# Side-chain substitutions at the interface of a minibinder and a bacterial alpha-beta barrel protein

## The starting design and its site

The starting design is a 65-residue minibinder that lays two helices against a largely helical patch of a bacterial stress responsive alpha-beta barrel domain protein.

Starting design: NMSPSDKEYDRKQKRRYERYLQQLKDKLANLLAQAGGGGKDIEREIERTKRSIAIVERMMGIIWP

Target: MKKFVLLALSLSLAFMSSNSLADHHKKSSAKQSVYRHVVCFKFKDEATENQITAIEKAFAALPSKIKSITGYEWGTNVSPENLAQGYTHCFIVSFKNKKGLEAYLPHKDHKAFVEQLLPVLDKAFVIDFVAK

Modelled complex:
């Protein structure tokens, strides 16, 4: 009984290990190509706290509206180095791959967000990278 | 594939972007006409308006090629 179960388990583990590792490896490799869209804003000097908060909330609402977004986080600059070039806000929008970004940019809700943003925006800085 | 209602929404969005871009270009022309009187506030607003135009044109070129 125990020897039979151990043999069945070892064959099952070898089969699962071979097929499961191959499938997991393929999925893992595909998922490791995370695409990061990093966006920094400087708002106009006359932008009010309420206007800036409205932009923060509007950006935060995009992940629920745009299915290609797989991750979202943001914050305001707290670096002591004074190397931010006047940028105050940083947003990191993540996608499974570049095709996720290509669906995001022309998406109606992204375009509506940009319409809200532009009147209060002084400048933007954008870096996109594929995670190593 | 966009539905007919999605295509109509997109056309309206594009027209709003076009109107805003034209407003920025008109603002820039007015500021440039004032630049001979040359306060720092006017020069700063010129540079800011140019940046806004560049952002809008770049975005529209990607979205509506």
């Amino acid at each position: 009984m125990k020897k039979f179960v151990l043999l069945a388990l070892s064959l099952s583990l070898a089969f699962m290990s071979s097929n499961s590792l191959a499938d997991h490896h393929k999925k893992s490799s595909a998922k490791q190509s995370v695409y990061r869209h990093v966006v920094c804003f400087k708002f106009k000097d006359e932008a009010t706290e309420n206007q800036i908060t409205a932009i923060e909330k509007a950006f935060a609402a995009l992940p629920s509206k745009i299915k290609s977004i797989t991750g979202y986080e943001w914050g305001t600059n707290v670096s002591p180095e004074n190397l931010a070039q006047g940028y105050t806000h940083c947003f990191i929008v993540s996608f499974k791959n570049k095709k996720g970004l290509e669906a995001y940019l022309p998406h109606k809700d992204h375009k509506a967000f940009v319409e809200q943003l532009l009147p209060v925006l002084d400048k933007a800085f954008v870096i996109d990278f594929v995670a190593k | 594939n966009m539905s007919p209602s999605d295509k109509e929404y997109d056309r309206k969005q594009k027209r709003r972007y076009e109107r805003y871009l034209q407003q920025l270009k008109d603002k820039l022309a007015n500021l440039l006409a004032q630049a001979g009187g040359g306060g720092k506030d006017i020069e700063r607003e010129i540079e800011r308006t140019k940046r806004s135009i560049a952002i809008v044109e770049r975005m529209m070129g990607i979205i509506w090629p």

All structures and effects described here come from computation, and none from measurement.

On binder helix 1, Tyr9, Asp10 and Gln13 meet the region of target Lys108 and Lys111, Arg16 pairs with target Glu115, Tyr17 lies over target Val114, and Tyr20 covers target Leu118 and Pro119. On helix 2, Arg44, Arg48 and Arg51 face a charged cluster of target Lys44, Asp45, Glu46 and Asp122. Further along, Val56, Ile62 and Ile63 rest on target Leu118, Leu105 and Lys111, respectively.

Each candidate carries substitutions in the binder and is compared with the parent sequence, meaning the most favorable design up to that point.

## The charged cluster and the helical face

The predicted effect of p.Arg48Gln on binding is an improvement. Arg48 forms a salt bridge with target Glu46 but also brings its positive charge close to target Lys44. Neutral glutamine still lies against that lysine, so relief of repulsion plausibly outweighs the lost bridge. Binder Tyr17 and Ile55 also gain contact with target Leu118 and Leu121, respectively, while Arg44 loses its bridge to target Asp45. This candidate becomes the parent sequence.

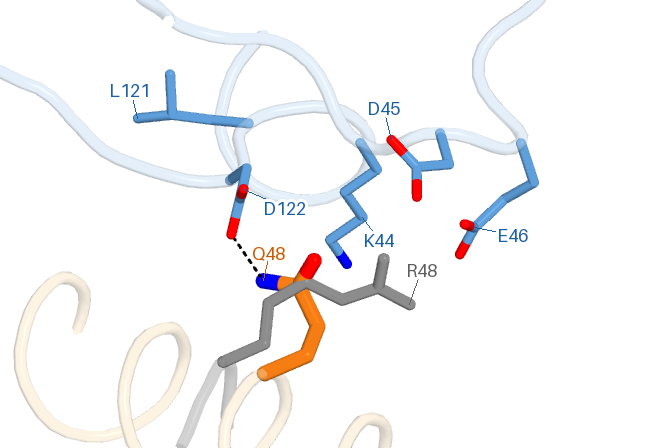
The p.Arg48Gln site, with the old side chain in gray, the new in orange, and target Lys44, Glu46 and Asp122 in blue. These views use one predicted model apiece and draw its polar contacts as dashes; the text goes by what most predictions agree on, which may be fewer bonds.

Variant p.Gln13Tyr is predicted to lower affinity sharply. Gln13, on helix 1, hydrogen-bonds to the backbone of target Lys108 and leans on Lys111. Tyrosine trades that bond for one to target Glu115 and spreads over Ala112. The added contact does not explain the loss, although the ring may be too bulky to let the helix sit as before.

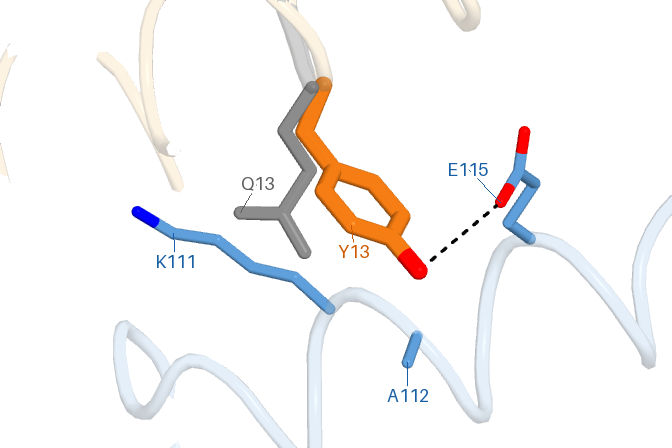
The p.Gln13Tyr site by target Lys111, Ala112 and Glu115, with the old binder laid onto the new pose.

The computed verdict on p.Asp10Ala, p.Tyr20Ile, p.Arg51Leu and p.Ile63Met together is much weaker binding. They remove the charges that pair with target Lys111 and Asp122, take the ring away from target Leu118 and Pro119, and alter another contact with Lys111. The candidate cannot be placed reliably, and no single substitution can be blamed.

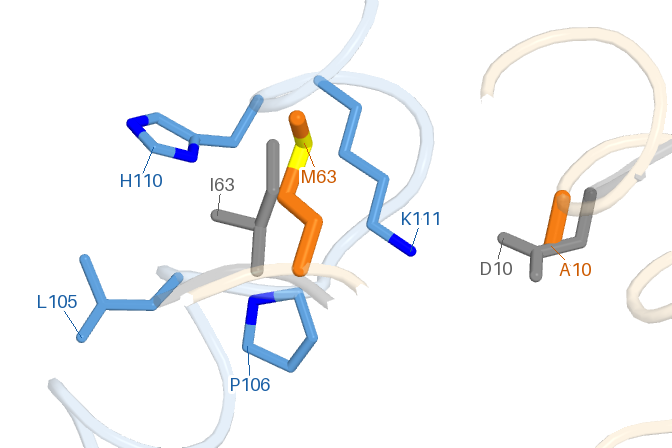
Substitutions p.Ile63Met and p.Asp10Ala laid onto the earlier pose, near target Leu105, His110 and Lys111.

The modelled effect of p.Ile62Leu is a reduction in binding. Ile62, late in helix 2, rests on target Leu105, whereas leucine finds no stable partner. Since the side chains are isomers, the position of the branch probably matters to the fit.

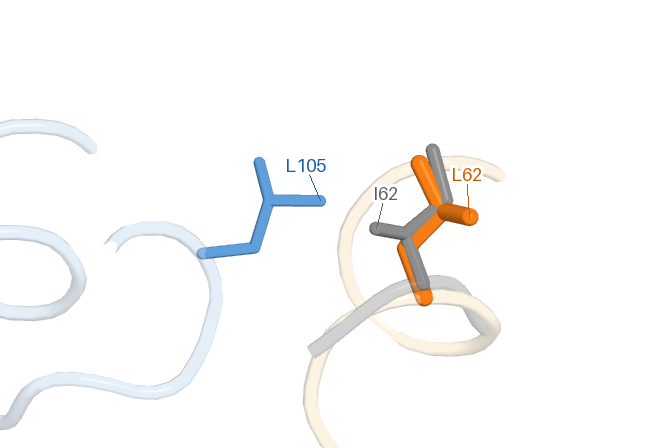
The p.Ile62Leu site with target Leu105.

Variant p.Tyr20Trp is classed by the prediction as strongly affinity-lowering. Tyr20 covers target Leu118 and Pro119, but tryptophan yields no dependable arrangement of the complex. Its larger ring system may not fit, though there are no new contacts from which to judge.

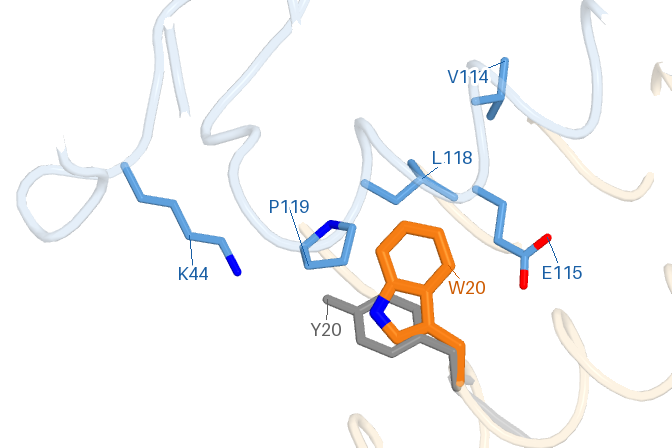
Substitution p.Tyr20Trp laid onto the earlier pose, near target Leu118 and Pro119.

For p.Arg51Tyr, the verdict is that predicted binding worsens greatly. Arg51 on helix 2 forms a salt bridge with target Asp122, which an uncharged ring cannot reproduce. The candidate's placement is uncertain, so the importance of this pairing remains an inference.

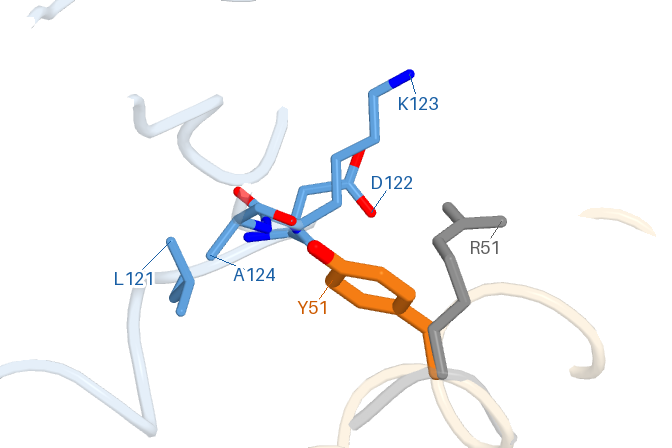
Substitution p.Arg51Tyr laid onto the earlier pose, near target Leu121, Asp122 and Lys123.

The joint effect of p.Asp10Arg, p.Gln13Glu, p.Tyr17Glu and p.Ser52Arg is a large reduction in computed binding. In the parent sequence, Asp10 pairs with target Lys111, Gln13 and Tyr17 bond to the target backbone, and Ser52 only grazes target Lys44 and Leu121. No trustworthy pose emerges for the candidate. Positive charge beside target Lys111, negative charge near Glu115 and loss of the ring over Val114 and Leu118 could all contribute.

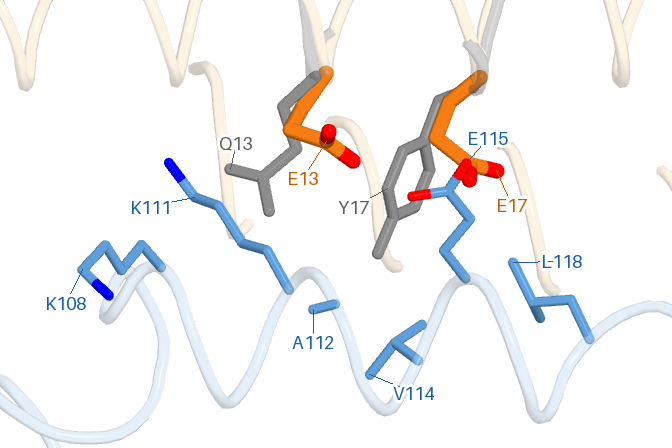
Substitutions p.Tyr17Glu and p.Gln13Glu laid onto the earlier pose, near target Lys111, Val114 and Glu115.

## Around target Glu115 and Leu118

Variant p.Tyr20Arg is expected to be strongly affinity-lowering. Arginine keeps the contact with target Pro119 but not with Leu118, and binder Tyr17 and Ile55 also part from target Leu118 and Leu121. Read alongside the tryptophan result, this suggests that the nonpolar patch suits a ring of about tyrosine's size.

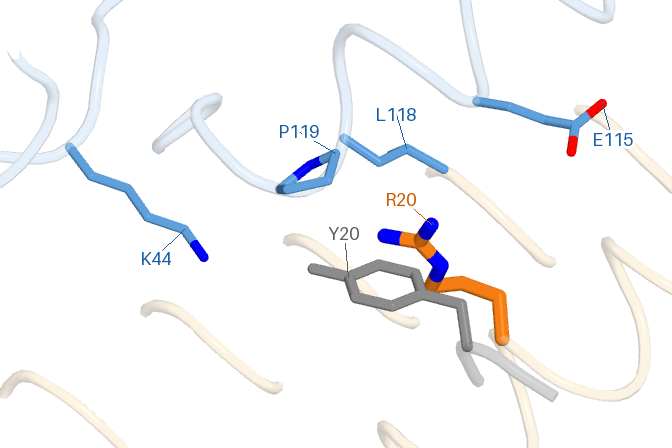
The p.Tyr20Arg site with target Glu115, Leu118 and Pro119.

The verdict on p.Arg16Asn is that modelled binding holds steady. The salt bridge from Arg16 to target Glu115 becomes a hydrogen bond, and the side chains stay in contact. A neutral polar partner therefore seems sufficient on this part of helix 1, although the parent sequence keeps arginine.

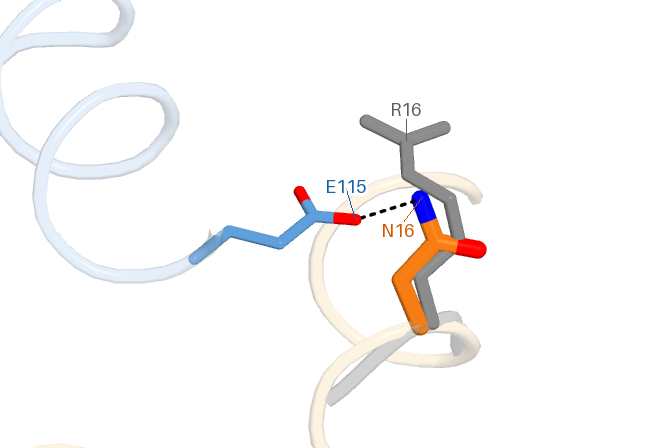
The p.Arg16Asn site with target Glu115.

The predicted effect of combining p.Tyr9Phe, p.Ser52Thr, p.Met59Val and p.Ile62Leu is neutral. Phe9 preserves the contact with target Lys108, Thr52 remains peripheral, and the short Val59 scarcely reaches target Val114, on which methionine rests. Leu62 again loses target Leu105, while the backbone of binder Ile63 gains a hydrogen bond to target Lys111. Something in the combination apparently offsets the cost of Leu62 alone, but none of it is carried forward.

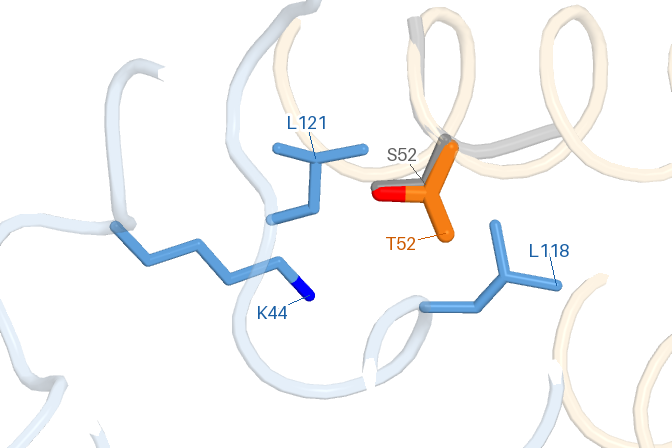
The p.Ser52Thr site with target Lys44, Leu118 and Leu121.

The variant carrying p.Gln48Arg, p.Arg51Lys, p.Ile55Met and p.Ile63His is computed to have far lower affinity. Arg48 recovers its bridge to target Glu46 along with its unfavorable proximity to Lys44, and Lys51 fails to hold target Asp122. Met55 reaches target Leu118 and His63 stays on target Lys111, yet binder Tyr17, Val56 and Ile62 lose their contacts with target leucines. The cost cannot be apportioned among these helix 2 changes.

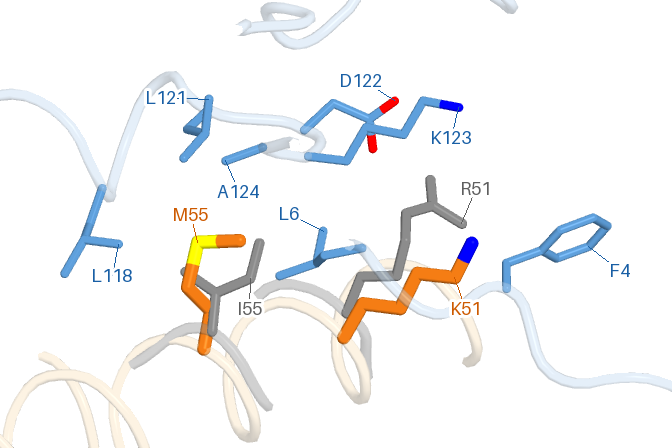
Substitutions p.Ile55Met and p.Arg51Lys with target Leu118, Leu121 and Asp122.

## Around target Lys111 and Val114

For p.Ile63Phe, the computed verdict is improved binding. Isoleucine, at the end of helix 2, touches only target Lys111, whereas phenylalanine also reaches Leu105, His110 and Val114. The ring probably covers nonpolar surface that isoleucine leaves open. Phe63 joins Gln48 in the parent sequence.

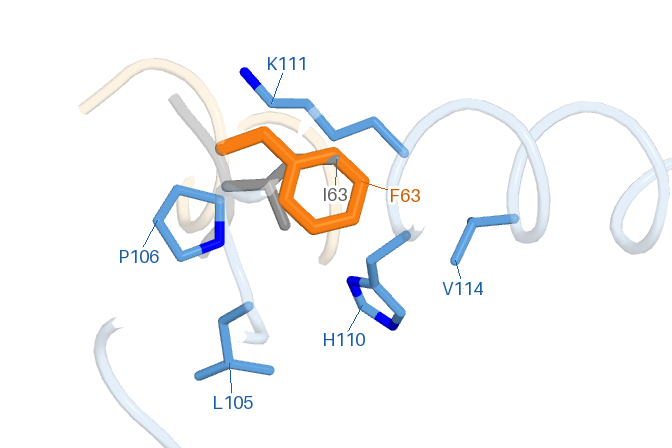
The p.Ile63Phe site with target Leu105, His110, Lys111 and Val114.

The effect of p.Gln13Asp, judged against this new parent sequence, is a reduction in predicted binding. The shorter aspartate loses both the bond to the target Lys108 backbone and the contact with Lys111. It also sets a negative charge near target Glu115, which likely adds repulsion.

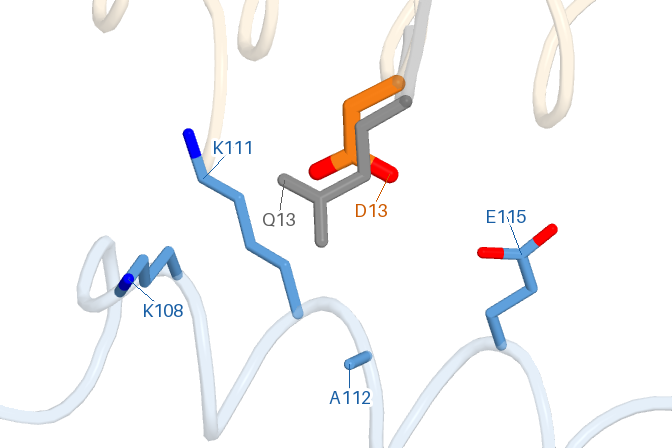
The p.Gln13Asp site with target Lys108, Lys111 and Glu115.

Variant p.Tyr17Phe is modelled as affinity-preserving. Removing the hydroxyl ends the hydrogen bonds to the backbone of target Lys111 and Glu115, but the ring stays against Val114, Glu115 and Leu118. The ring thus appears to supply most of this residue's contribution. The parent sequence retains tyrosine.

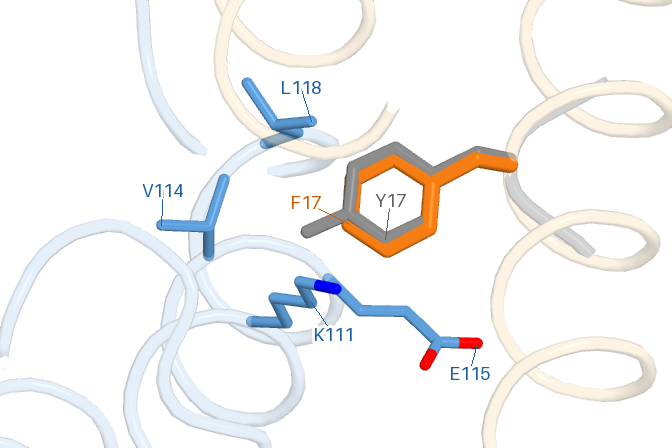
The p.Tyr17Phe site with target Lys111, Val114, Glu115 and Leu118.

The verdict on p.Gln13Leu, p.Arg51Lys, p.Val56Thr and p.Met59Phe together is steady predicted binding. Leu13 stays on target Lys111 without glutamine's backbone bond, Lys51 here keeps the bridge to target Asp122, and Thr56 still meets target Leu118. Phe59 lies against target Val114 and Leu118, where methionine makes only glancing contact with the target. Elsewhere, binder Ser52 gains a hydrogen bond to target Lys44 and Ile62 loses target Leu105. Gains and losses may cancel, and the set is not adopted.

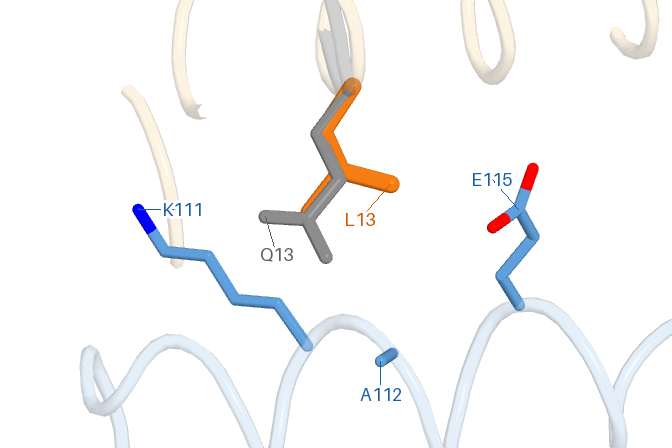
The p.Gln13Leu site by target Lys111, Ala112 and Glu115, with the old binder laid onto the new pose.

The computed effect of p.Phe63Leu on binding is neutral. Leucine gives up target Leu105 and His110 but keeps Lys111 and Val114, and its backbone hydrogen-bonds to that lysine. Reaching target Val114, which isoleucine does not do, may therefore matter more than aromaticity. Phe63 stays in the parent sequence.

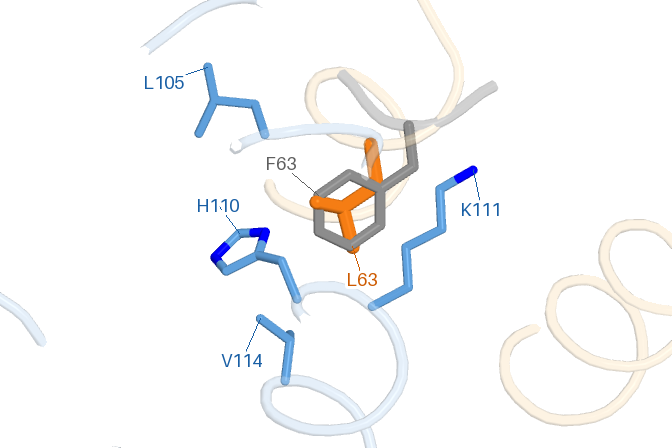
The p.Phe63Leu site with target Leu105, His110, Lys111 and Val114.

## The rim and the central patch

Variant p.Arg44His is predicted to preserve affinity. In the parent sequence Arg44 has no persistent partner, and histidine merely brushes target Asp45. This helix 2 position seems to lie outside the working interface, and the substitution is not kept.

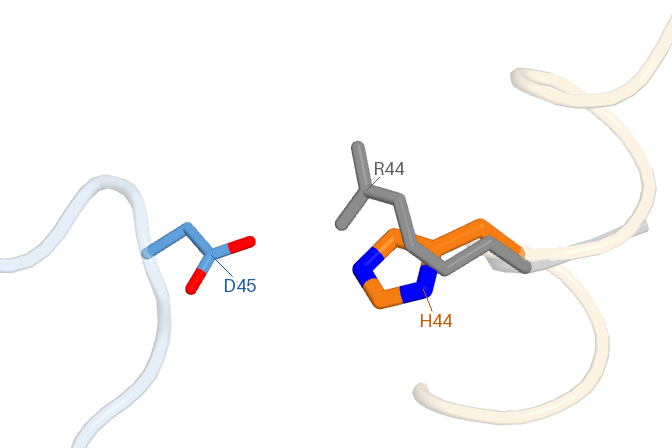
The p.Arg44His site with target Asp45.

For p.Gln13Leu, p.Gly39Asp, p.Val56Thr and p.Arg58Gln combined, the modelled verdict is improved binding. Leu13 forgoes the bond to target Lys108 and lies along Lys111 and Glu115, whose aliphatic stems can suit a nonpolar neighbor. Thr56 keeps valine's contact with target Leu118. Binder Tyr20 gains a hydrogen bond to that leucine's backbone, while Trp64 leaves target Lys111. Loop position 39 and helix 2 position 58 have no lasting target contact before or after, but both changes make the binder less positive, which might help near a lysine-rich surface. No single substitution can be credited, and all four enter the parent sequence.

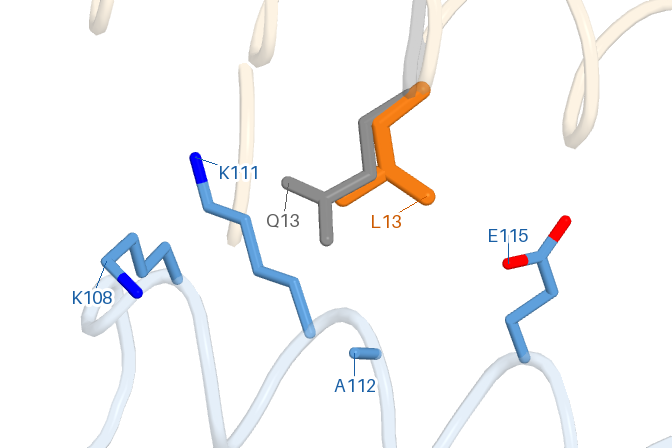
The p.Gln13Leu site with target Lys108, Lys111 and Glu115.

The expected effect of p.Met59Phe on binding is neutral. Methionine already rests on target Val114, and phenylalanine extends the contact to Leu118 without evident benefit, perhaps because other binder residues already cover that leucine. Methionine is retained.

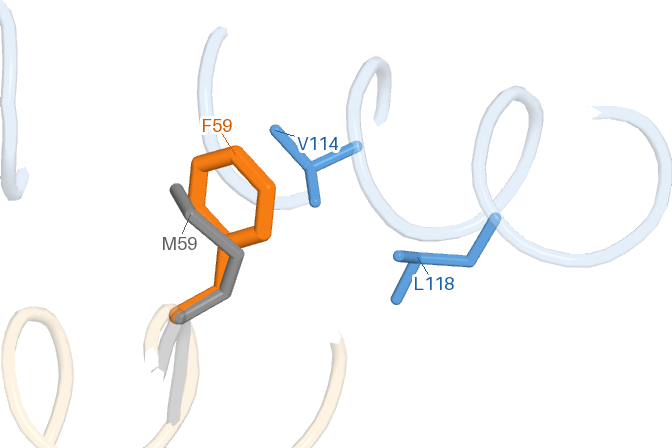
The p.Met59Phe site by target Val114 and Leu118, with the old binder laid onto the new pose.

## The interface as a whole

The best design overall carries p.Gln13Leu, p.Gly39Asp, p.Arg48Gln, p.Val56Thr, p.Arg58Gln and p.Ile63Phe. Its predicted binding is far better than that of the starting design, and its interface is modelled with confidence.

Final design: NMSPSDKEYDRKLKRRYERYLQQLKDKLANLLAQAGGGDKDIEREIEQTKRSIAITEQMMGIFWP

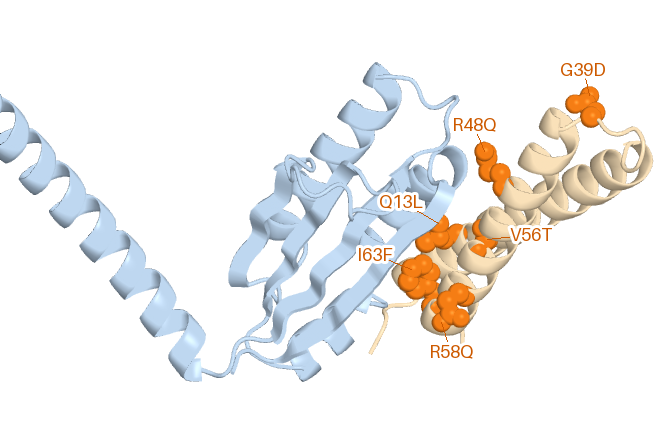
The final complex, with the target in pale blue, the binder in pale orange and side chains that differ from the start as orange spheres.

The predictions favor a binder that covers target Leu105, Val114, Leu118 and Pro119 with well-fitted, mostly nonpolar side chains. On helix 1 this means tyrosine at position 20 and tyrosine or phenylalanine at 17. On helix 2 it means valine or threonine at 56, methionine or phenylalanine at 59, isoleucine at 62, and phenylalanine or leucine at 63.

Around that core, they favor a positive residue at 51 that reaches target Asp122, neutral glutamine at 48, glutamine or leucine at 13, and a hydrogen-bond donor at 16. Binder Asp10 pairs with target Lys111, though its contribution is never tested alone. They weigh against arginine at 48 beside target Lys44, an acid or a bulky ring at 13, tryptophan or arginine at 20, and loss of the charge at 51.